The target is the head decoration protein from Pseudomonadota.

Target sequence: MPTVFTEGMHPGEFLVSEANGRLSRDVVTLAQTSITYQSGSVLAWATDISKWVHYAESGTHGTDTAGAINYARVDASGGDKQATVIARLAEVNGAQLSFLPGTTTNGKAAAAVDLIAAPHLIAVR

Starting minibinder sequence: SHHFELSDAELEEAMEELARLFAAAGIEESREELREQAYLFHRIAVARGVTDAEGFMRFLREALQ

This is the structural model for those sequences.
């Protein structure tokens, strides 16, 4: 029996439905960070560095406004990574979204409001 | 749940509109896929607070802009 196992959710398990992958998904740059981007990590566009980062409910430079959801686990501790994200026209399972430690219930609700707003149109259920 | 529902005629209209919008993006979908897409867009529209079929058709036209 292998002693190594995969933790957490399979890629895209949070995704209930999407319009079409060519419409719903983007390939973007995730900024270097010590906090691994999980499948289902809620993301925000950081205007100061022009890259996507973890949504942070008290963030600055736009990072307190959710705009996409990371598709597959990405370790960016060694530098920026290209990744597929769900950027629009989808329905996702809110219980399977990942947030930074310490994100409050209000912060999660605010992210859901951001995600359903145009141009994203991502419904969180 | 108390959501507005689409009549059969309204569902067909939505499917036709989606077919046109997807075709403009270079995407062709079967009739069965278009029906599933119409249901998805309906759920998204309801989540955004759309309350009737007229609002829903406007939502569809704007969603891919």
């Amino acid at each position: 029996m292998p002693t190594v196992f995969t933790e957490g959710m399979h890629p895209g398990e949070f995704l209930v439905s999407e319009a079409n992958g060519r419409l719903s998904r983007d390939v973007v740059t995730l900024a270097q960070t010590s906090i691994t981007y999980q499948s289902g990590s809620v993301l925000a566009w950081a205007t100061d560095i022009s890259k996507w980062v973890h949504y942070a409910e008290s963030g600055t430079h736009g990072t307190d406004t959710a705009g996409a959801i990371n598709y597959a686990r990405v370790d960016a501790s060694g530098g920026d990574k290209q990744a597929t994200v769900i950027a629009r026209l989808a329905e996702v399972n809110g219980a399977q979204l990942s947030f930074l430690p310490g994100t409050t219930t209000n912060g999660k609700a605010a992210a859901a409001v951001d995600l359903i707003a145009a141009p994203h149109l991502i419904a969180v259920r | 749940s108390h959501h507005f529902e689409l009549s059969d005629a309204e569902l067909e209209e939505a499917m036709e509109e989606l077919a046109r919008l997807f075709a403009a993006a270079g995407i062709e979908e079967s009739r069965e896929e278009l029906r599933e897409q119409a249901y998805l867009f309906h759920r998204i529209a309801v989540a955004r607070g759309v309350t009737d079929a007229e609002g829903f058709m406007r939502f569809l036209r704007e969603a891919l802009q």

None of these binders has been made or tested, so every structure and outcome here is a computed prediction.

Are glutamine in place of Leu40 and tyrosine in place of Leu64 likely to strengthen binding? Leu40, in the binder's second helix, rests against the target's Ser17, Glu18 and Ala19, while Leu64, in the third, grazes the target's Leu23 and Leu89.

No, they probably weaken it greatly. The candidate cannot be placed reliably on the target, so the starting design remains the template, the best design so far. Losing a hydrophobic contact at position 40 is a plausible cause, but either swap could be responsible.

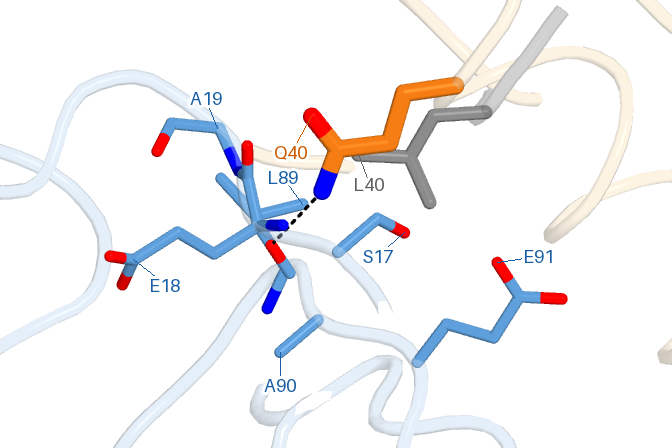
Glutamine (orange) in place of Leu40 (gray), with the target's Ser17, Glu18, Ala19, Leu89, Ala90 and Glu91 in blue. Only one of the repeated predictions is pictured each time, with dashes for its possible hydrogen bonds; the text follows the consensus of the predictions, so the two can differ.

Do tyrosine in place of Arg43 and isoleucine in place of Ala63 make the association less stable? Arg43, in the binder's second helix, forms a salt bridge with target Glu91 and lies near the like-charged target Arg125. Ala63, in the third helix, only brushes the target's Leu89 and Leu121.

Yes, the modelled association becomes less stable. Tyr43 lies against the target's Glu91, Ala123 and Arg125, and Ile63 meets target Leu121. The added packing may not repay the lost salt bridge, though the swaps cannot be judged separately.

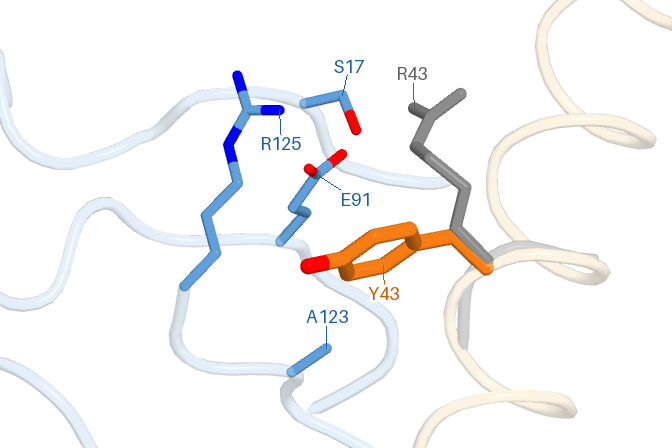
Tyrosine in place of Arg43, with the target's Ser17, Glu91, Ala123 and Arg125.

Suppose you might order the candidate with methionine in place of Ile44, a second-helix residue that nestles against the target's Leu89 and Leu121. Does it bind better or worse than the template?

Far worse, according to the prediction. Met44 keeps target Leu89 but trades Leu121 for Ala90, and binder Arg48 loses its hydrogen bond to the backbone of target Ile116. The longer, more flexible side chain seems to fit this hydrophobic patch poorly and to unsettle a neighbor.

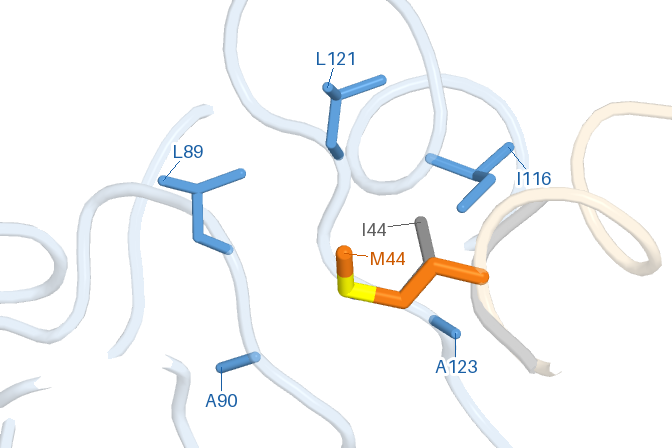
Methionine in place of Ile44, with the target's Leu89, Ala90, Ile116, Leu121 and Ala123.

Would glutamine in place of Ala25 and glutamate in place of Gln37 disrupt binding? Ala25, in the binder's first helix, skims the target's Arg22 and Leu23. Gln37, in the second, leans on target Ala19 and hydrogen-bonds to its backbone.

No, predicted binding looks undisturbed, and without a gain the template stays. Gln25 remains on the fringe, while Glu37 keeps the Ala19 contact and bonds to the backbone of target Asn20 instead. One hydrogen bond may simply stand in for the other.

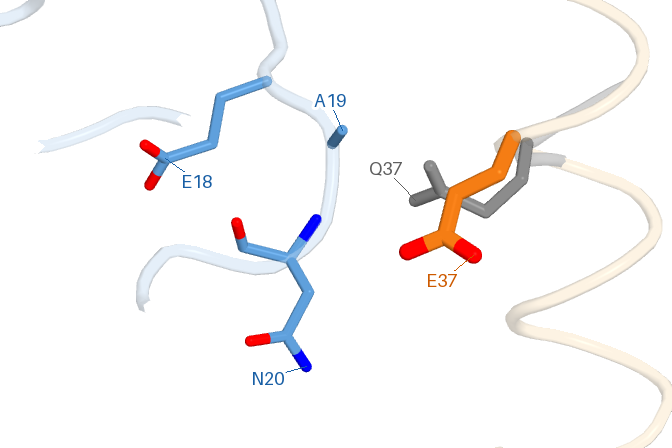
Glutamate in place of Gln37, with the target's Glu18, Ala19 and Asn20.

True or false: arginine in place of Gly26 and serine in place of Leu40 would boost affinity? Gly26, in the loop after the binder's first helix, hydrogen-bonds through its backbone to target Arg22, and Leu40 covers the target's Ser17, Glu18 and Ala19.

False; predicted affinity falls sharply. No dependable arrangement of the complex emerges. Small, polar serine probably cannot supply leucine's packing, although the arginine may contribute to the loss.

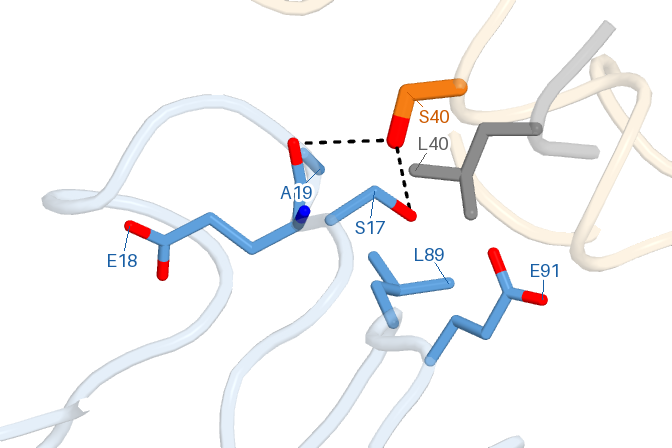
Serine in place of Leu40, with the target's Ser17, Glu18, Ala19, Leu89 and Glu91.

With tyrosine in place of Phe41, does the binder hold the target more or less avidly? This second-helix ring sits against the target's Ala19 and Leu89.

Much less avidly, the prediction suggests, and the binder's position becomes uncertain. Tyrosine adds only a hydroxyl group, so the ring probably occupies a snug, nonpolar space that offers neither room nor a hydrogen-bond partner for it.

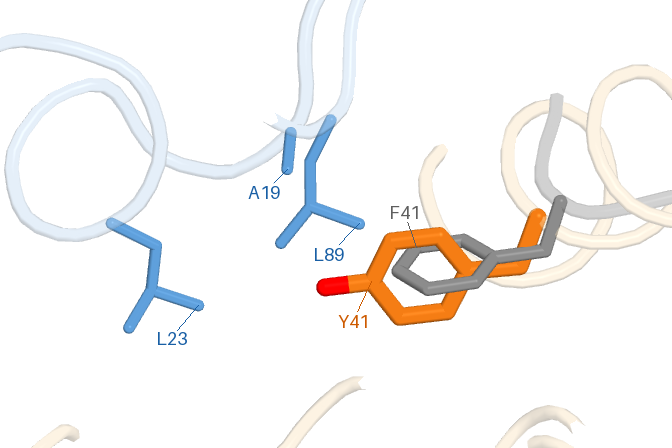
Tyrosine in place of Phe41, with the target's Ala19, Leu23 and Leu89.

Is histidine in place of Leu40, the binder residue lying across the target's Ser17, Glu18 and Ala19, likely to strengthen binding?

No, it is expected to weaken it severely, leaving no trustworthy picture of the complex. Because this swap comes alone, it shows that position 40 is sensitive in itself. A flat, polar ring is apparently a poor substitute for leucine's branched hydrocarbon.

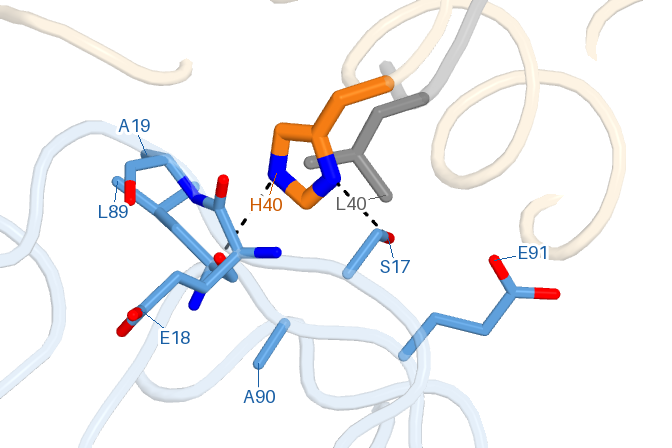
Histidine in place of Leu40, with the target's Ser17 to Ala19 and Leu89 to Glu91.

Does asparagine in place of Ala47 make the association less stable? This alanine, in the binder's second helix, contacts target Ile116.

Yes, the computed association is less stable. Asn47 keeps that contact and also reaches target Ala123, but both partners are nonpolar. An amide between them probably gives up water without gaining hydrogen bonds, so touching more of the target need not help.

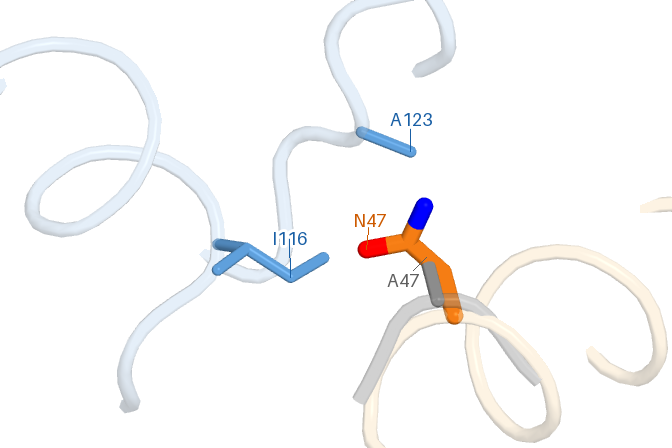
Asparagine in place of Ala47, with the target's Ile116 and Ala123.

You are weighing an order for aspartate in place of Gln37, the binder residue that touches target Ala19 and bonds to its backbone. Does this candidate bind better or worse than the template?

Neither; predicted binding is about the same, and the swap is not kept. The shorter Asp37 hardly reaches the target's Glu18, Ala19 and Asn20. Binder Leu40 also loses target Ser17, and binder Ala47 loses target Ile116. These losses do not explain the level result, which suggests that Gln37's hydrogen bond is dispensable.

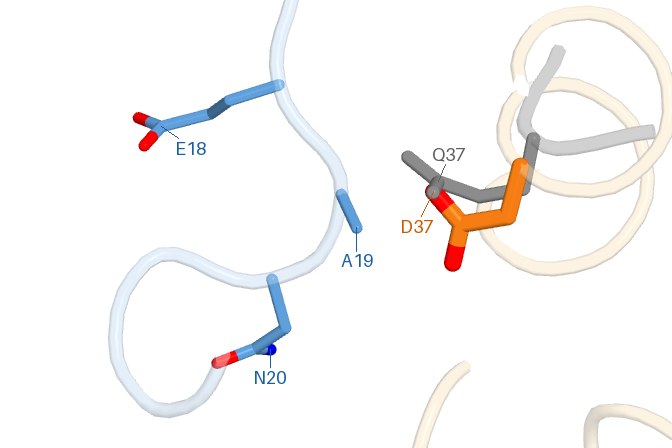
Aspartate in place of Gln37, with the target's Glu18, Ala19 and Asn20.

Would tyrosine in place of Ala63 disrupt binding? From the binder's third helix, the alanine makes only glancing contact with the target's Leu89 and Leu121.

Yes, modelled binding suffers. Tyr63 presses against both leucines, and binder Arg43 is no longer close to target Arg125. Both changes look favorable, so the contacts do not account for the result; perhaps the bulky ring crowds the interface.

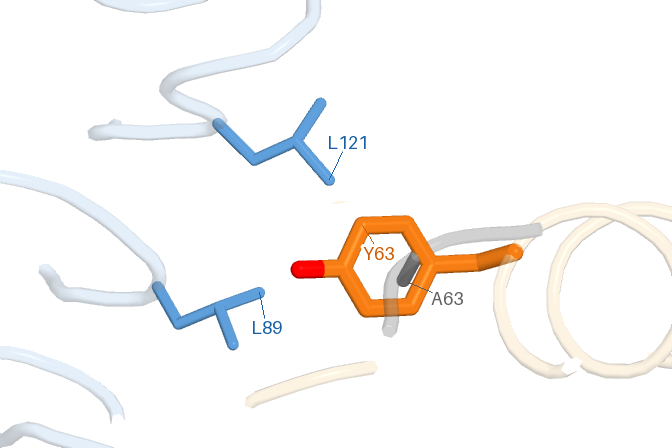
Tyrosine in place of Ala63, with the target's Leu89 and Leu121.

True or false: leucine in place of Glu29 and methionine in place of Leu64 would raise affinity? Glu29, in the binder's loop, hydrogen-bonds to target Asn20, while Leu64 just reaches the target's Leu23 and Leu89.

False; computed affinity goes down. Leu29 finds no lasting contact and Met64 stays peripheral, though binder Arg48 gains a contact with target Ala117. The missing hydrogen bond is a likely reason, but the methionine cannot be ruled out.

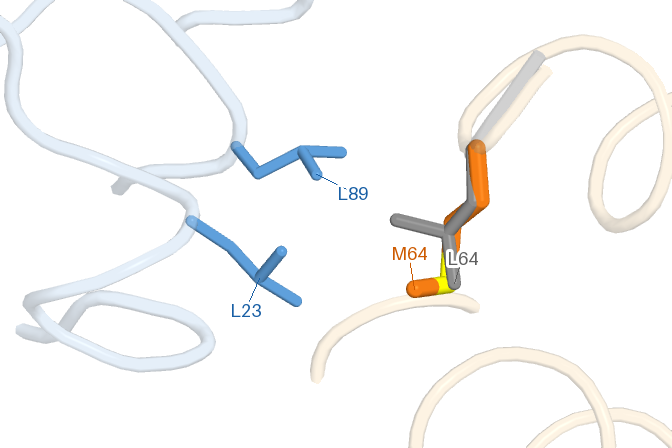
Methionine in place of Leu64, with the target's Leu23 and Leu89.

With tyrosine in place of Gly26 and proline in place of Ala63, does the binder engage more or less avidly? Gly26 supplies the loop's backbone hydrogen bond to target Arg22, and Ala63 lies at the edge of the target's Leu89 and Leu121.

Far less avidly, by prediction, with no settled placement on the target. Proline lacks the backbone amide hydrogen that a helix relies on and could distort the third helix, while replacing glycine could strain the loop. This candidate alone cannot distinguish the two.

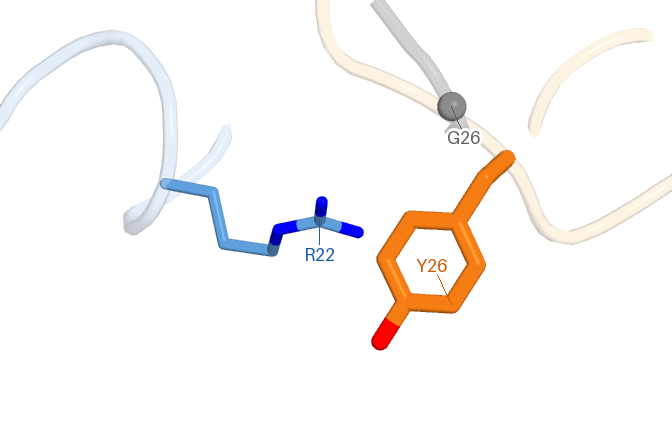
Tyrosine in place of Gly26, laid onto the template's pose, with the target's Arg22.

Is tyrosine in place of Gly26 likely to strengthen binding on its own? The binder's glycine, again, meets target Arg22 through its backbone.

No, it is predicted to be roughly neutral, and the template is unchanged. Tyr26 preserves the hydrogen bond, which does not involve its side chain. Since the tyrosine is tolerated alone, the proline at position 63 becomes the likely cause of the previous candidate's drop.

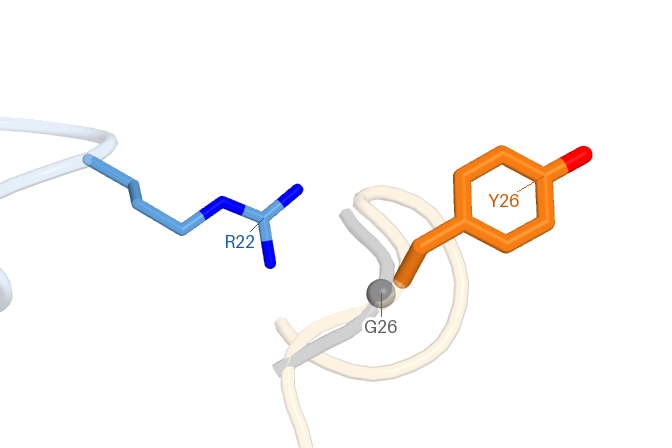
Tyrosine in place of Gly26, with the target's Arg22.

Does histidine in place of Ala25 make the association less stable? The alanine, in the binder's first helix, has only faint contact with the target's Arg22 and Leu23.

No, the modelled association becomes more stable, and this candidate is the new template. His25 settles against target Leu23, on a helix. Its flat ring probably provides a packing surface that alanine is too short to offer and that the flexible glutamine tried earlier does not supply.

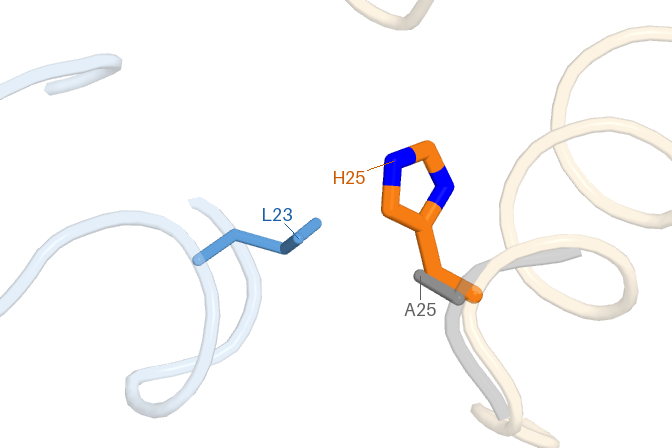
Histidine in place of Ala25, with the target's Leu23.

Imagine ordering aspartate in place of Ile27 together with tryptophan in place of Arg43. Is binding better or worse than the template's? The binder's loop residue Ile27 tucks against the target's Asn20, Arg22 and Leu23, and Arg43 pairs with target Glu91.

Worse; predicted binding drops steeply, and no reliable complex is found. Aspartate puts a charge where a hydrophobic side chain fits, and bulky tryptophan cannot form the salt bridge. Either change might be enough.

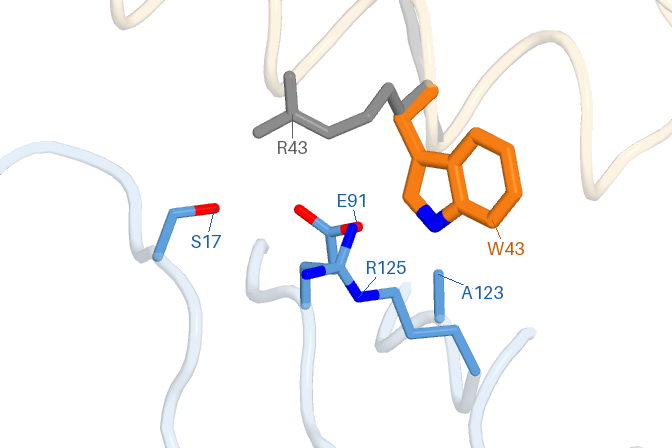
Tryptophan in place of Arg43, with the target's Ser17, Glu91, Ala123 and Arg125.

Would leucine in place of Ile44 and phenylalanine in place of Arg48 disrupt binding? Both lie in the binder's second helix. Ile44 contacts the target's Leu89 and Leu121, while Arg48 stretches along the target's Ile116, Ala117 and Leu121 and hydrogen-bonds to the backbone of Ile116.

No, they greatly enhance predicted binding, and both join His25 in the template. Leu44 rests on target Leu89, and Phe48 covers the same residues as the arginine, without the hydrogen bond. Binder Leu40 loses target Ser17. An aromatic ring plausibly suits this nonpolar patch better than a charged group, and leucine favors a helix while staying more compact than methionine, but neither swap can be credited alone.

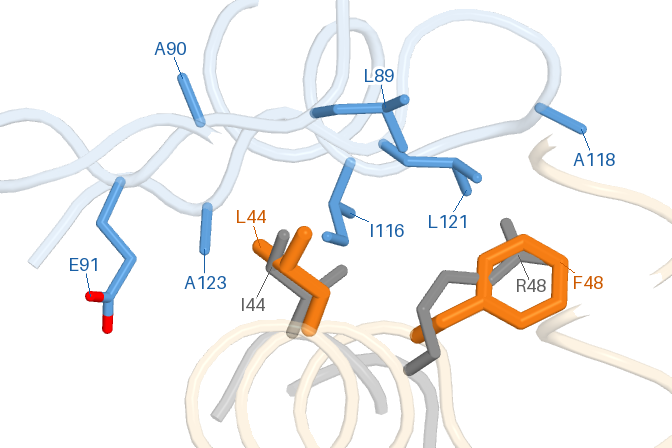
Phenylalanine in place of Arg48 and leucine in place of Ile44, with target residues including Leu89, Ile116 and Leu121.

True or false: tyrosine in place of Leu40 and valine in place of Ala63 would boost affinity? In this template, Leu40 lies against the target's Glu18 and Glu91, and Ala63 still skims the target's Leu89 and Leu121.

False; expected affinity falls a long way, and the template stands. The candidate has no clear position on the target. A large ring with a polar tip may fit position 40 poorly, in line with the other replacements there, though valine, a weaker helix former than alanine, may share the blame.

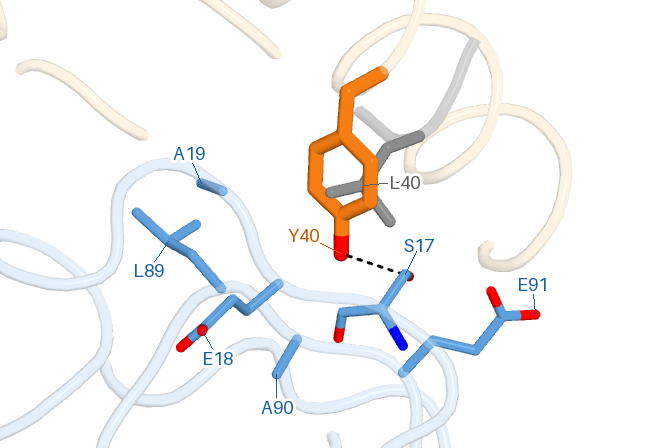
Tyrosine in place of Leu40, with the target's Ser17 to Ala19 and Leu89 to Glu91.

The best design overall has histidine in place of Ala25, leucine in place of Ile44 and phenylalanine in place of Arg48. It is predicted to bind far better than the starting design, and its interface is modelled with confidence.

Final sequence: SHHFELSDAELEEAMEELARLFAAHGIEESREELREQAYLFHRLAVAFGVTDAEGFMRFLREALQ

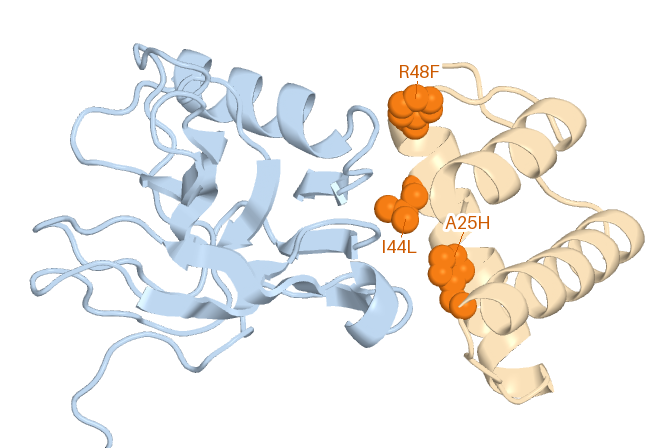
The whole final complex, with the target pale blue, the binder pale orange and the side chains that differ from the start as orange spheres.

The predictions favor a binder whose second helix presents a mostly hydrophobic face. Leu40 meets the target's Glu18 and Glu91, Phe41 its Ala19 and Leu89, and the small Ala47 its Ile116. Leu44 and Phe48, favored as a pair, cover the target's Leu89, Ile116, Ala117 and Leu121, with binder Phe59 also against Leu121. Beside this face, the positive Arg43 appears worth keeping for its salt bridge to target Glu91.

Around target Leu23, the favored binder offers the rings of Phe22 and His25 and the hydrophobic Ile27, along with hydrogen bonds from the backbone at position 26 to target Arg22 and from Glu29 to target Asn20. Binder position 26 tolerates tyrosine, and position 37 tolerates acidic side chains.

The predictions argue against polar groups at binder positions 40, 41 and 47, methionine at 44, and tyrosine or, probably, proline at 63. They favor close-fitting nonpolar side chains across the main face, where extra bulk or additional contact alone is no assurance of improvement.